The target is an HTH lysR-type domain-containing protein from Lachnospiraceae.

Target sequence: MKYDDMEVKISIRIFKGEKAFGPGIAELLENIDRDGSLHKAAKSMNIAYSKAWKILKESEKALGFELVLGKRGGVSGGGSLLSDEGREILLKYREFEKRVKYETEKIFNDIF

Starting minibinder sequence: DLDDGEPLASPEMERRMEHVQSLAEAGRIDDARTAARATIVYAREQGESDLGMEFARTVLRQL

Predicted structure:
């Protein structure tokens, strides 16, 4: 029928005055956690380093706490890691996103 | 959100920012400080956007 095979997708952006957190910063933090480096994370996401850095700093400024800490590197391990606060908000965002998407799909299927 | 992922700085400034970060990640702290200061000089001389200077100053405060 007219609405068959449609699906809904949403993007969730959280504001604290300014935009504080959203899908882009969430993915960036996950890649930093995986790769240990903002530079490597930006490359894996196909975004410019300046863009990744600015988005990170703007999110930290809006939230009022750091999301990423620099490691003082030894030869084997220099780079970046998530702060405790960064890991916490990332986990909370993904849980919130998951629950909202579930309800959104229910509402979509009821209306369409 | 990341929008389109487009650079916010010139290709040379991108290179300089990546270089500074690479040095810091390698634990080469004095070299990273030197590169960050050179980045500020470059940005002033070329009339670059404030992003490169903001980045370099942030690195210097953290190192």
């Amino acid at each position: 029928m007219k609405y068959d095979d449609m699906e809904v997708k949403i993007s969730i952006r959280i504001f604290k005055g300014e935009k504080a957190f959203g899908p882009g910063i969430a993915e960036l933090l996950e890649n930093i956690d995986r790769d240990g480096s903002l530079h490597k994370a930006a490359k894996s996401m196909n975004i410019a380093y300046s863009k990744a850095w600015k988005i990170l700093k703007e999110s930290e400024k809006a939230l009022g706490f750091e999301l990423v800490l620099g490691k003082r590197g030894g030869v084997s391990g220099g780079g970046s890691l998530l702060s405790d606060e960064g890991r916490e908000i990332l986990l909370k965002y993904r849980e919130f996103e998951k629950r909202v998407k579930y309800e959104t799909e229910k509402i979509f299927n009821d209306i369409f | 959100d990341l929008d389109d992922g487009e650079p916010l700085a010139s290709p040379e400034m991108e290179r300089r920012m990546e270089h500074v970060q690479s040095l810091a990640e390698a634990g080469r702290i004095d070299d990273a400080r030197t590169a960050a200061r050179a980045t500020i000089v470059y940005a002033r001389e070329q009339g670059e956007s404030d992003l490169g200077m903001e980045f370099a100053r942030t690195v210097l405060r953290q190192l």

All structures here are computer models, and every effect on binding is predicted from them rather than measured.

## Variant 1: Leu8Phe + Glu18Ser

With Leu8Phe + Glu18Ser, the binder is predicted to bind worse than the starting design, which remains the incumbent, or best design so far. Leu8, in the binder's N-terminal loop, lies against target Ser50, Lys51 and Lys54, and its backbone hydrogen-bonds to Ser50. Phenylalanine keeps only the Lys51 contact. In binder helix 1, Ser18 trades packing against target His39 and Tyr49 for a hydrogen bond to His39. Either mutation could be responsible.

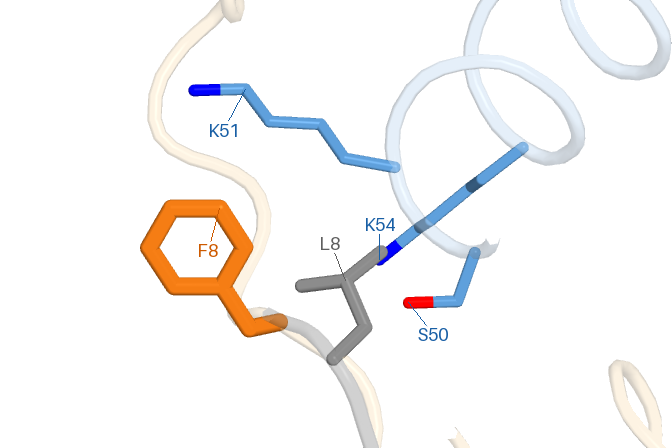
Leu8Phe beside target Ser50, Lys51 and Lys54, with the old side chain gray, the new one orange and target residues blue. In every panel, a dashed line is a polar contact in that particular model; the discussion ignores those that don't recur across predictions.

## Variant 2: Leu51Phe

Leu51Phe, in binder helix 3, is inferior by the score. Both side chains touch target Ser50, Trp53 and Lys54, so the contacts do not explain the loss. The rigid ring may simply fit less comfortably than an aliphatic chain.

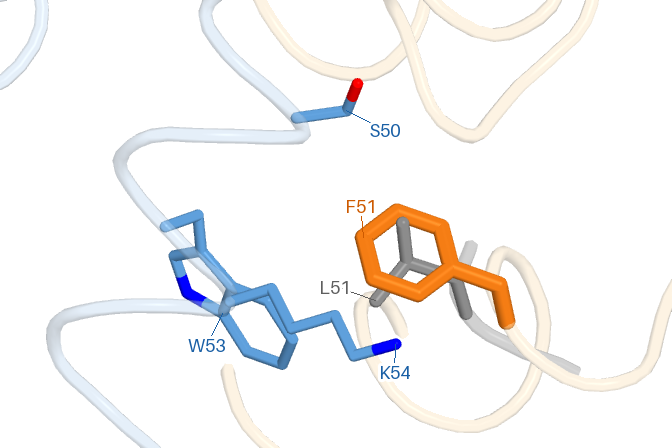
Leu51Phe with target Ser50, Trp53 and Lys54.

## Variant 3: Asp3Asn

Asp3Asn is predicted to be tolerated, but a tie leaves the incumbent in place. The loop aspartate forms a salt bridge with target Lys51, which neutral asparagine hardly reaches. This ion pair apparently contributes little, as is common where water competes for the charges.

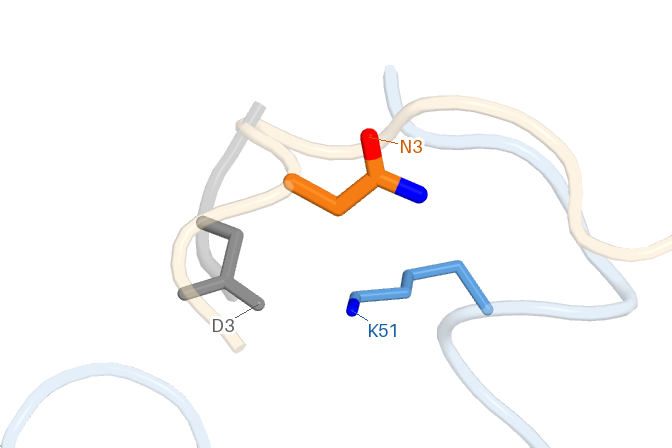
Asp3Asn near target Lys51.

## Variant 4: Leu8Glu

Leu8Glu brings a predicted gain and enters the incumbent. Glutamate preserves the backbone hydrogen bond to target Ser50 and the packing against Ser50, Lys51 and Lys54, while adding salt bridges to both lysines. Binder Glu14 also gains contact with target Ala48 and a hydrogen bond to the Tyr49 backbone. Glutamate probably suits position 8 because its methylene groups can pack while its carboxylate complements the positive patch.

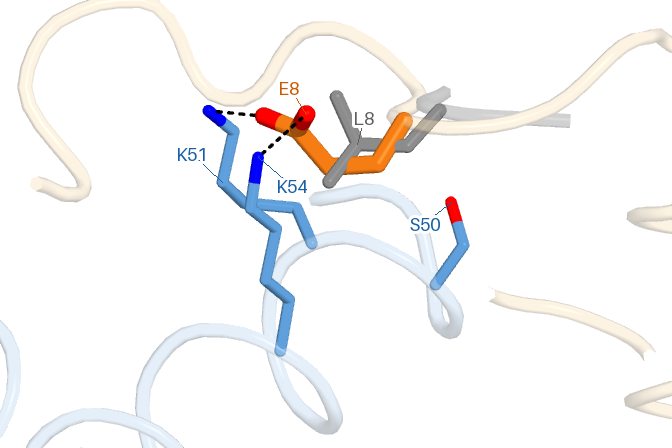
Leu8Glu with target Ser50, Lys51 and Lys54.

## Variant 5: Leu51Ile

Leu51Ile leaves computed binding about level and is not kept. Isoleucine meets target Trp53 and Lys54 as leucine does in the incumbent, suggesting that either isomer fits. Binder Glu14 loses its contact with target Ala48 at no evident cost.

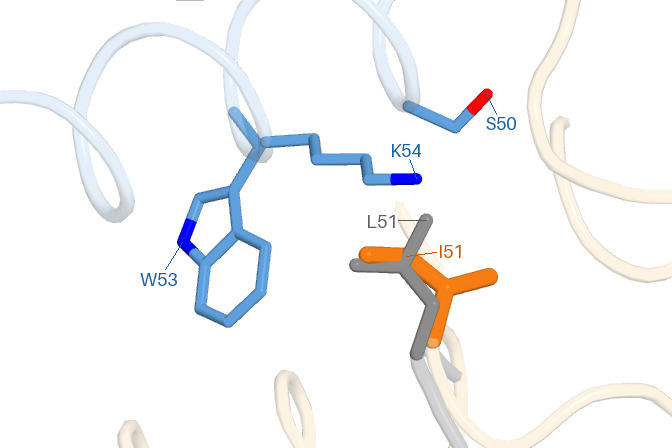
Leu51Ile beside target Ser50, Trp53 and Lys54.

## Variant 6: Met17Ile + Glu25Arg

Met17Ile + Glu25Arg, both in helix 1, is predicted to be severely damaging. In the incumbent, Met17 rests on target Tyr49 and Ser50, while Glu25 hydrogen-bonds to target Ser37 and, backbone to backbone, to Gly78. The variant cannot be placed reliably on the target, so its contacts are unknown. Branching at position 17, charge reversal at 25, or both could be to blame.

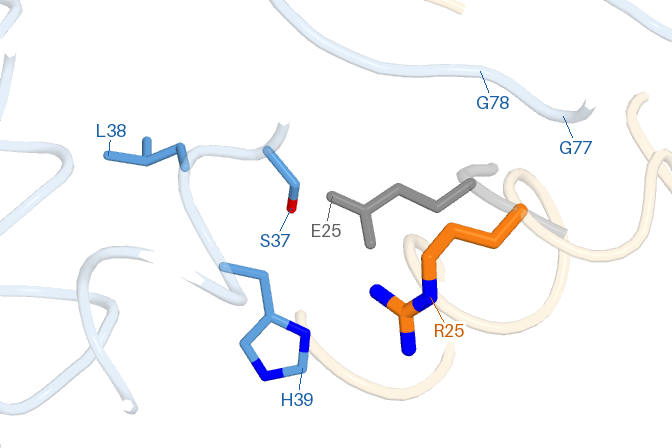
Glu25Arg, with the variant laid onto the incumbent's pose, near target Ser37, Leu38, His39, Gly77 and Gly78.

## Variant 7: Glu18Ala

Computed binding goes down with Glu18Ala. Glutamate lies against the rings of target His39 and Tyr49, whereas alanine only grazes them. A single methyl group seems too small to fill this space.

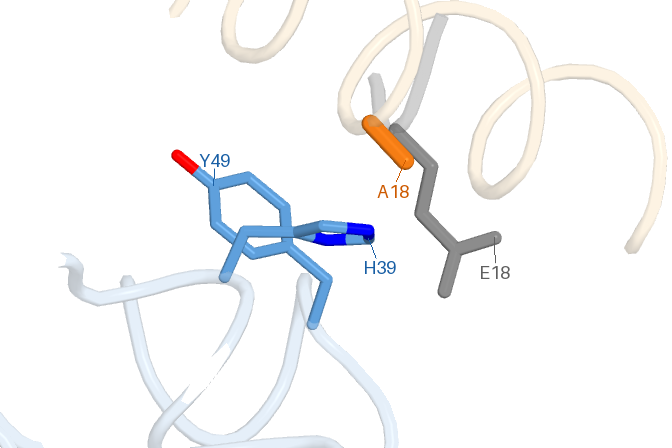
Glu18Ala with target His39 and Tyr49.

## Variant 8: Asp1Gln + Glu54Ala

Asp1Gln + Glu54Ala gives a predicted loss. The binder's first residue exchanges a salt bridge to target Arg13 and contact with Lys19 for a hydrogen bond to Ser11. In helix 3, Ala54 still touches target Trp53, while elsewhere binder Glu14 leaves target Ala48. Removing two negative charges may be unfavorable against a surface rich in basic residues, but the two effects cannot be separated.

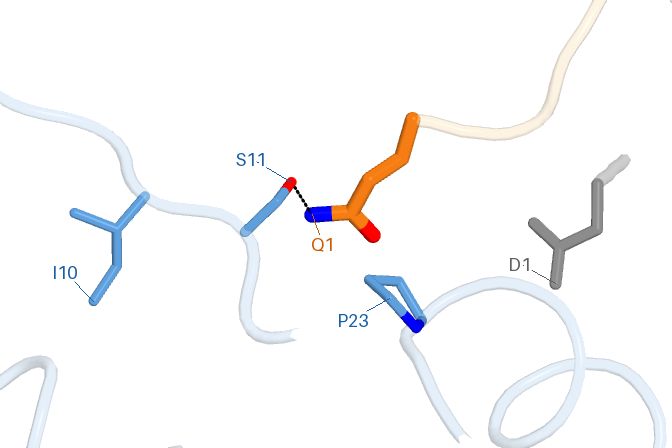
Asp1Gln, with the old binder laid onto the new pose, near target Ile10, Ser11 and Pro23.

## Variant 9: Glu18Val

Glu18Val is predicted to be advantageous and joins Leu8Glu in the incumbent. Valine touches the same target residues as glutamate, His39 and Tyr49. Read alongside the alanine result, this suggests that the site needs bulk more than charge: valine reaches both rings without the cost of pulling a carboxylate partly out of water.

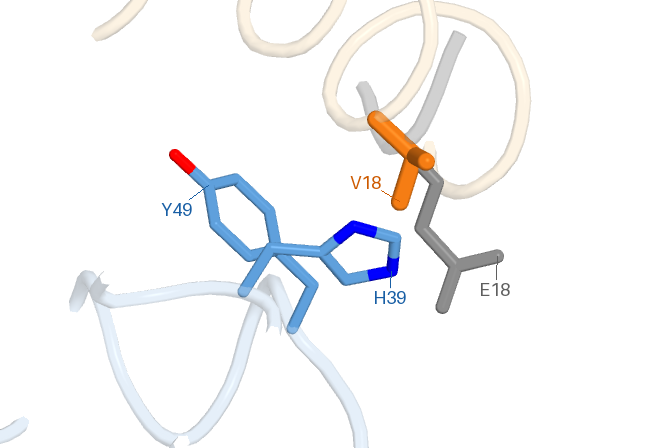
Glu18Val with target His39 and Tyr49.

## Variant 10: Leu2Trp + Asp3Phe

The Leu2Trp + Asp3Phe variant is predicted to bind worse. In the incumbent's model, Leu2 only brushes target Lys51 and Asp3 has no consistent partner. Trp2 now reaches target Arg13, Lys19, Phe21, Gly22, Gly24, Ile25 and Ile55, and Phe3 covers target Gly24, Met45, Ile47 and Ile55.

Further along the loop, however, binder Gly5 and Glu8 lose their backbone hydrogen bonds to target Ala48 and Ser50, respectively, and binder Pro7 comes away from Ala48. The rings may gain their contacts by pulling the loop into a less favorable position.

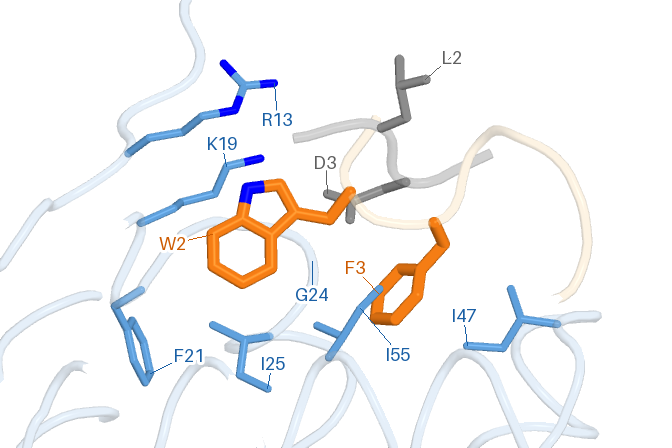
Leu2Trp + Asp3Phe among target Arg13, Lys19, Phe21, Gly24, Ile25, Ile47 and Ile55.

## Variant 11: Leu51Ile

Leu51Ile, now in the presence of Val18, is roughly equal by the score, and the incumbent stands. Isoleucine retains leucine's contacts with target Trp53 and Lys54 but drops the one with Ser50, which therefore appears dispensable.

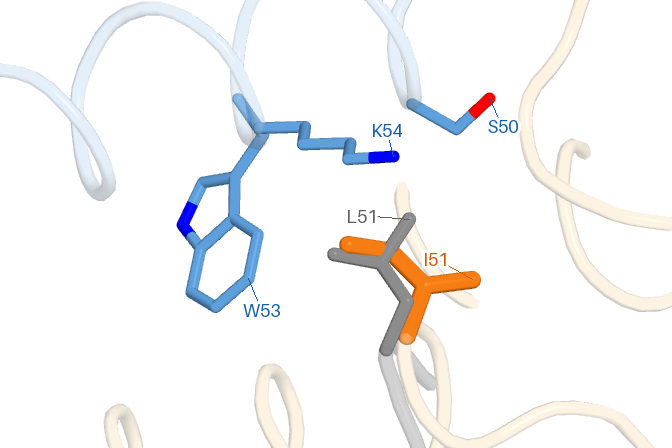
Leu51Ile with target Ser50, Trp53 and Lys54.

## Variant 12: Glu14Asp

Glu14Asp, in helix 1, makes no clear difference to predicted binding and is not carried forward. The shorter acid keeps the hydrogen bonds to the backbone of target Tyr49 and Ser50 and to the Ser50 side chain. It still packs against Ser50, though no longer against Ala48 or Tyr49. The loop links that binder Gly5, Pro7 and Glu8 lose in variant 10 disappear here too, so their loss alone is unlikely to explain that earlier result.

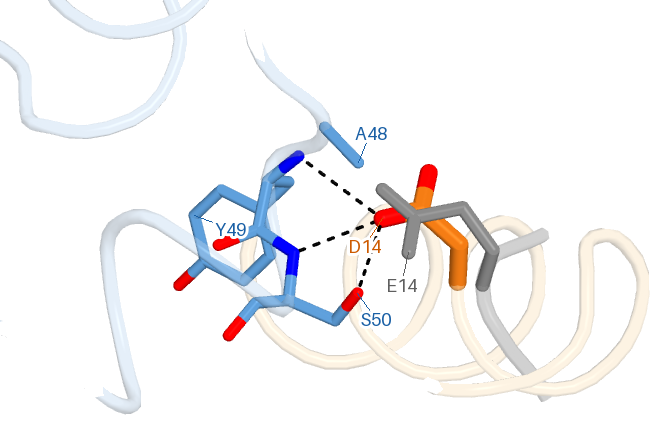
Glu14Asp beside target Ala48, Tyr49 and Ser50.

## Variant 13: Gln21Met

Computed binding holds steady with Gln21Met, leaving the incumbent unchanged. Either side chain reaches from helix 1 to target Tyr49, although binder Glu14 stops packing against target Ser50 in the variant. The glutamine amide seems unnecessary, and a nonpolar chain of similar length offers no evident benefit.

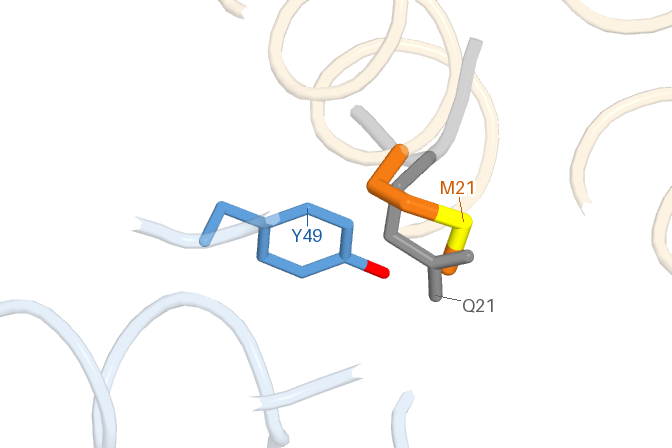
Gln21Met with target Tyr49.

## Variant 14: Met17Lys + Glu25Gly

Met17Lys + Glu25Gly produces a large predicted loss, with no trustworthy model of the complex. Lysine introduces a charge where methionine lies against target Tyr49 and Ser50. Glycine replaces a residue that engages target Ser37, Gly78 and Gly79, and may also loosen the helix. As in variant 6, the two positions change together, so neither can be singled out.

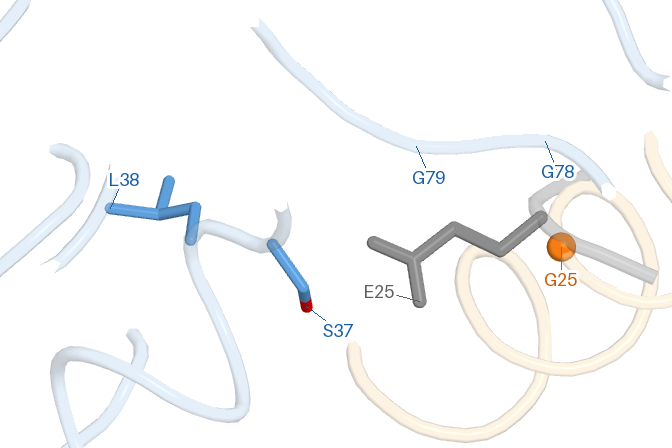
Glu25Gly, with the variant laid onto the incumbent's pose, near target Ser37, Leu38, Gly78 and Gly79.

## Variant 15: Pro7Val + Phe55Val

Pro7Val + Phe55Val is far inferior by the score. In the incumbent, Pro7 touches target Ala48, and Phe55 in helix 3 meets the rings of target Tyr49 and Trp53. How the variant would sit is uncertain. Losing proline's restraint on the loop or phenylalanine's broad aromatic surface could each account for the drop.

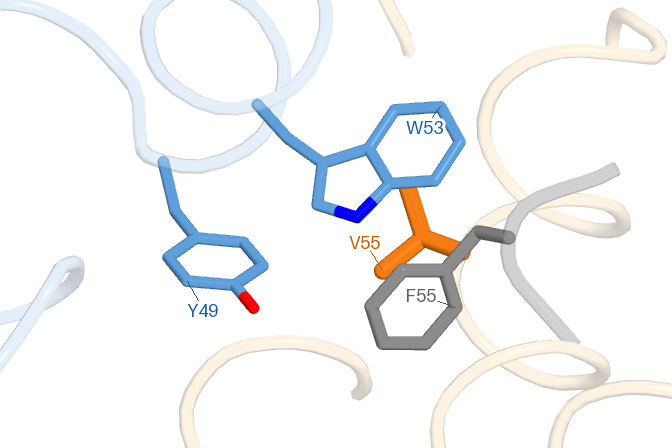
Phe55Val with target Tyr49 and Trp53.

## Variant 16: Gln21Ala + Leu51Ile

Gln21Ala + Leu51Ile is predicted to bind better, and both mutations pass into the incumbent. The contacts give no clear reason: position 21 still touches target Tyr49, and position 51 still meets target Ser50, Trp53 and Lys54. Since Leu51Ile alone is neutral on the same background, Ala21 appears to make the difference, by itself or together with Ile51. Alanine favors helices and may let helix 1 settle more easily against the tyrosine.

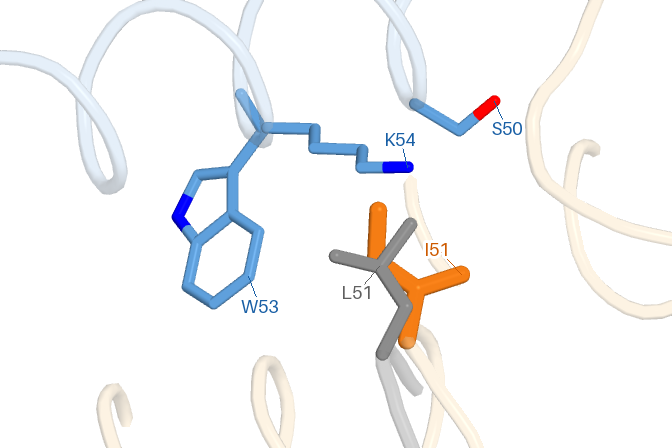
Leu51Ile near target Ser50, Trp53 and Lys54.

## Variant 17: Glu6Phe

The loop mutation Glu6Phe is predicted to be tolerated but does not displace the incumbent. Glutamate scarcely contacts target Ala48 and Lys51, whereas phenylalanine lies against target Lys54, Ile55 and Glu58. Binder Glu8, Ala9 and Glu54 also gain interactions with target Ala48, Ser50 and Lys54, respectively. In exchange, binder Leu2, Asp3 and Gly5 lose theirs with target Ile55, Lys51 and Ala48. The gains and losses seem to cancel.

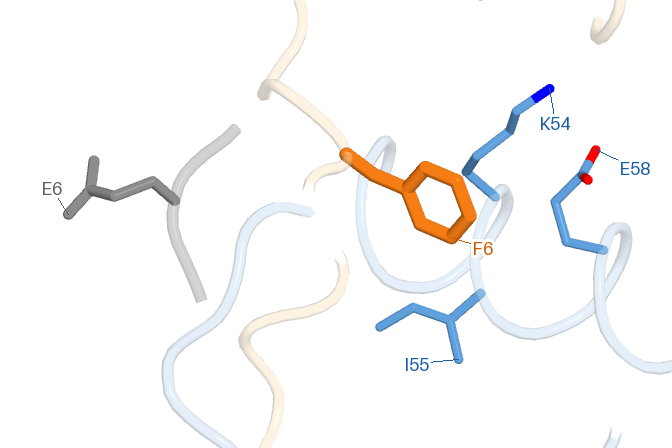
Glu6Phe, with the old binder laid onto the new pose, beside target Lys54, Ile55 and Glu58.

## Variant 18: Leu2Phe + Ala24Val

Leu2Phe + Ala24Val is neutral by the score, and neither mutation is kept. In this incumbent's model, Leu2 occupies a nonpolar patch formed by target Gly24, Met45, Ile47 and Ile55, and phenylalanine does the same. Position 24, in helix 1, only skims target Gly78 with either side chain. The extra bulk finds no new partners.

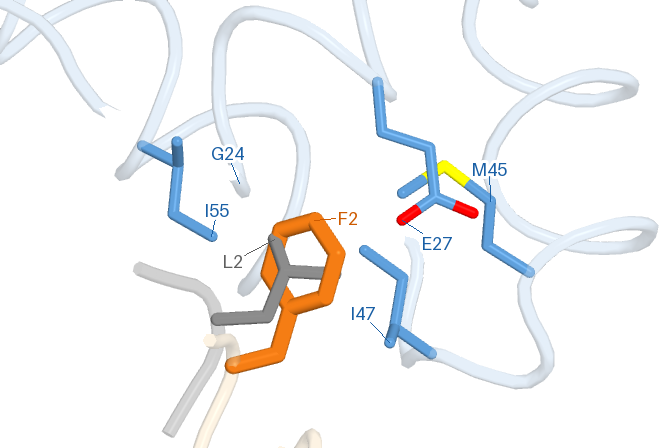
Leu2Phe among target Gly24, Glu27, Met45, Ile47 and Ile55.

## Variant 19: Met17Thr

With Met17Thr, computed binding goes down sharply. Threonine keeps methionine's contact with target Tyr49 but loses Ser50. The loop's contacts also shift: binder Asp3 releases target Lys51, and binder Gly5 and Pro7 leave target Ala48. New salt bridges, from binder Asp4 to target Lys51 and Lys54 and from binder Glu6 to target Lys54, do not compensate. This single mutation suggests that position 17 needs a long, flexible, nonpolar chain, which also fits the large predicted losses in the variants carrying isoleucine or lysine there.

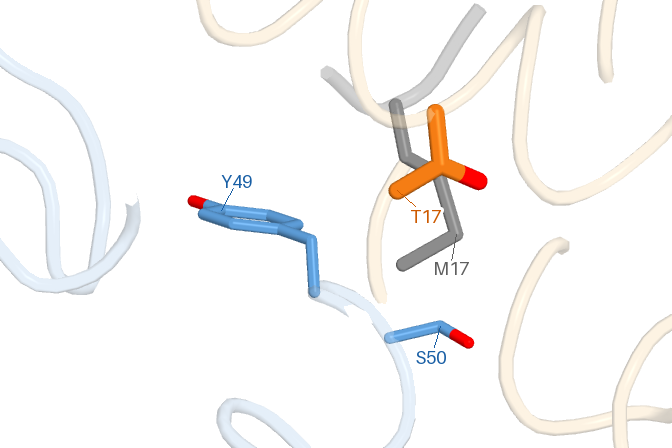
Met17Thr with target Tyr49 and Ser50.

## The resulting design

The best design overall is variant 16, which carries Leu8Glu + Glu18Val + Gln21Ala + Leu51Ile. It is predicted to bind far better than the starting design, and its interface is modelled with confidence.

Final sequence: DLDDGEPEASPEMERRMVHVASLAEAGRIDDARTAARATIVYAREQGESDIGMEFARTVLRQL

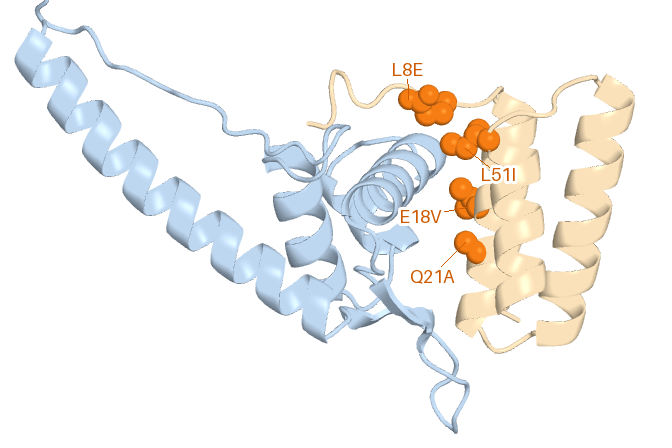
The whole final complex, with the target pale blue, the binder pale orange and side chains that differ from the start as orange spheres.

## What this target wants from a binder

The predictions favor nonpolar packing around target Tyr49, Ser50 and Trp53. Methionine at binder position 17 has the clearest support. Phe55 spans the two target rings and looks worth keeping, although it is changed only alongside Pro7. Position 18 does best with valine against target His39 and Tyr49, position 21 with a small alanine, and position 51 with leucine or isoleucine.

Around this core, the predictions favor well-placed acids on the binder: glutamate at 8 to pair with target Lys51 and Lys54, and glutamate or aspartate at 14 to hydrogen-bond to the target backbone at Tyr49 and Ser50. Binder Glu25, facing target Ser37, is prudent to retain, though its own contribution is not isolated. Loop positions 2, 3 and 6 allow some variation.

The predicted liabilities are a short polar residue at 17, too little bulk at 18, phenylalanine at 51, and large aromatics at both 2 and 3. Extra nonpolar contacts from the N-terminal loop bring no computed benefit in these variants, so the priorities are a snug fit around target Tyr49 and a negative charge beside the neighboring lysines.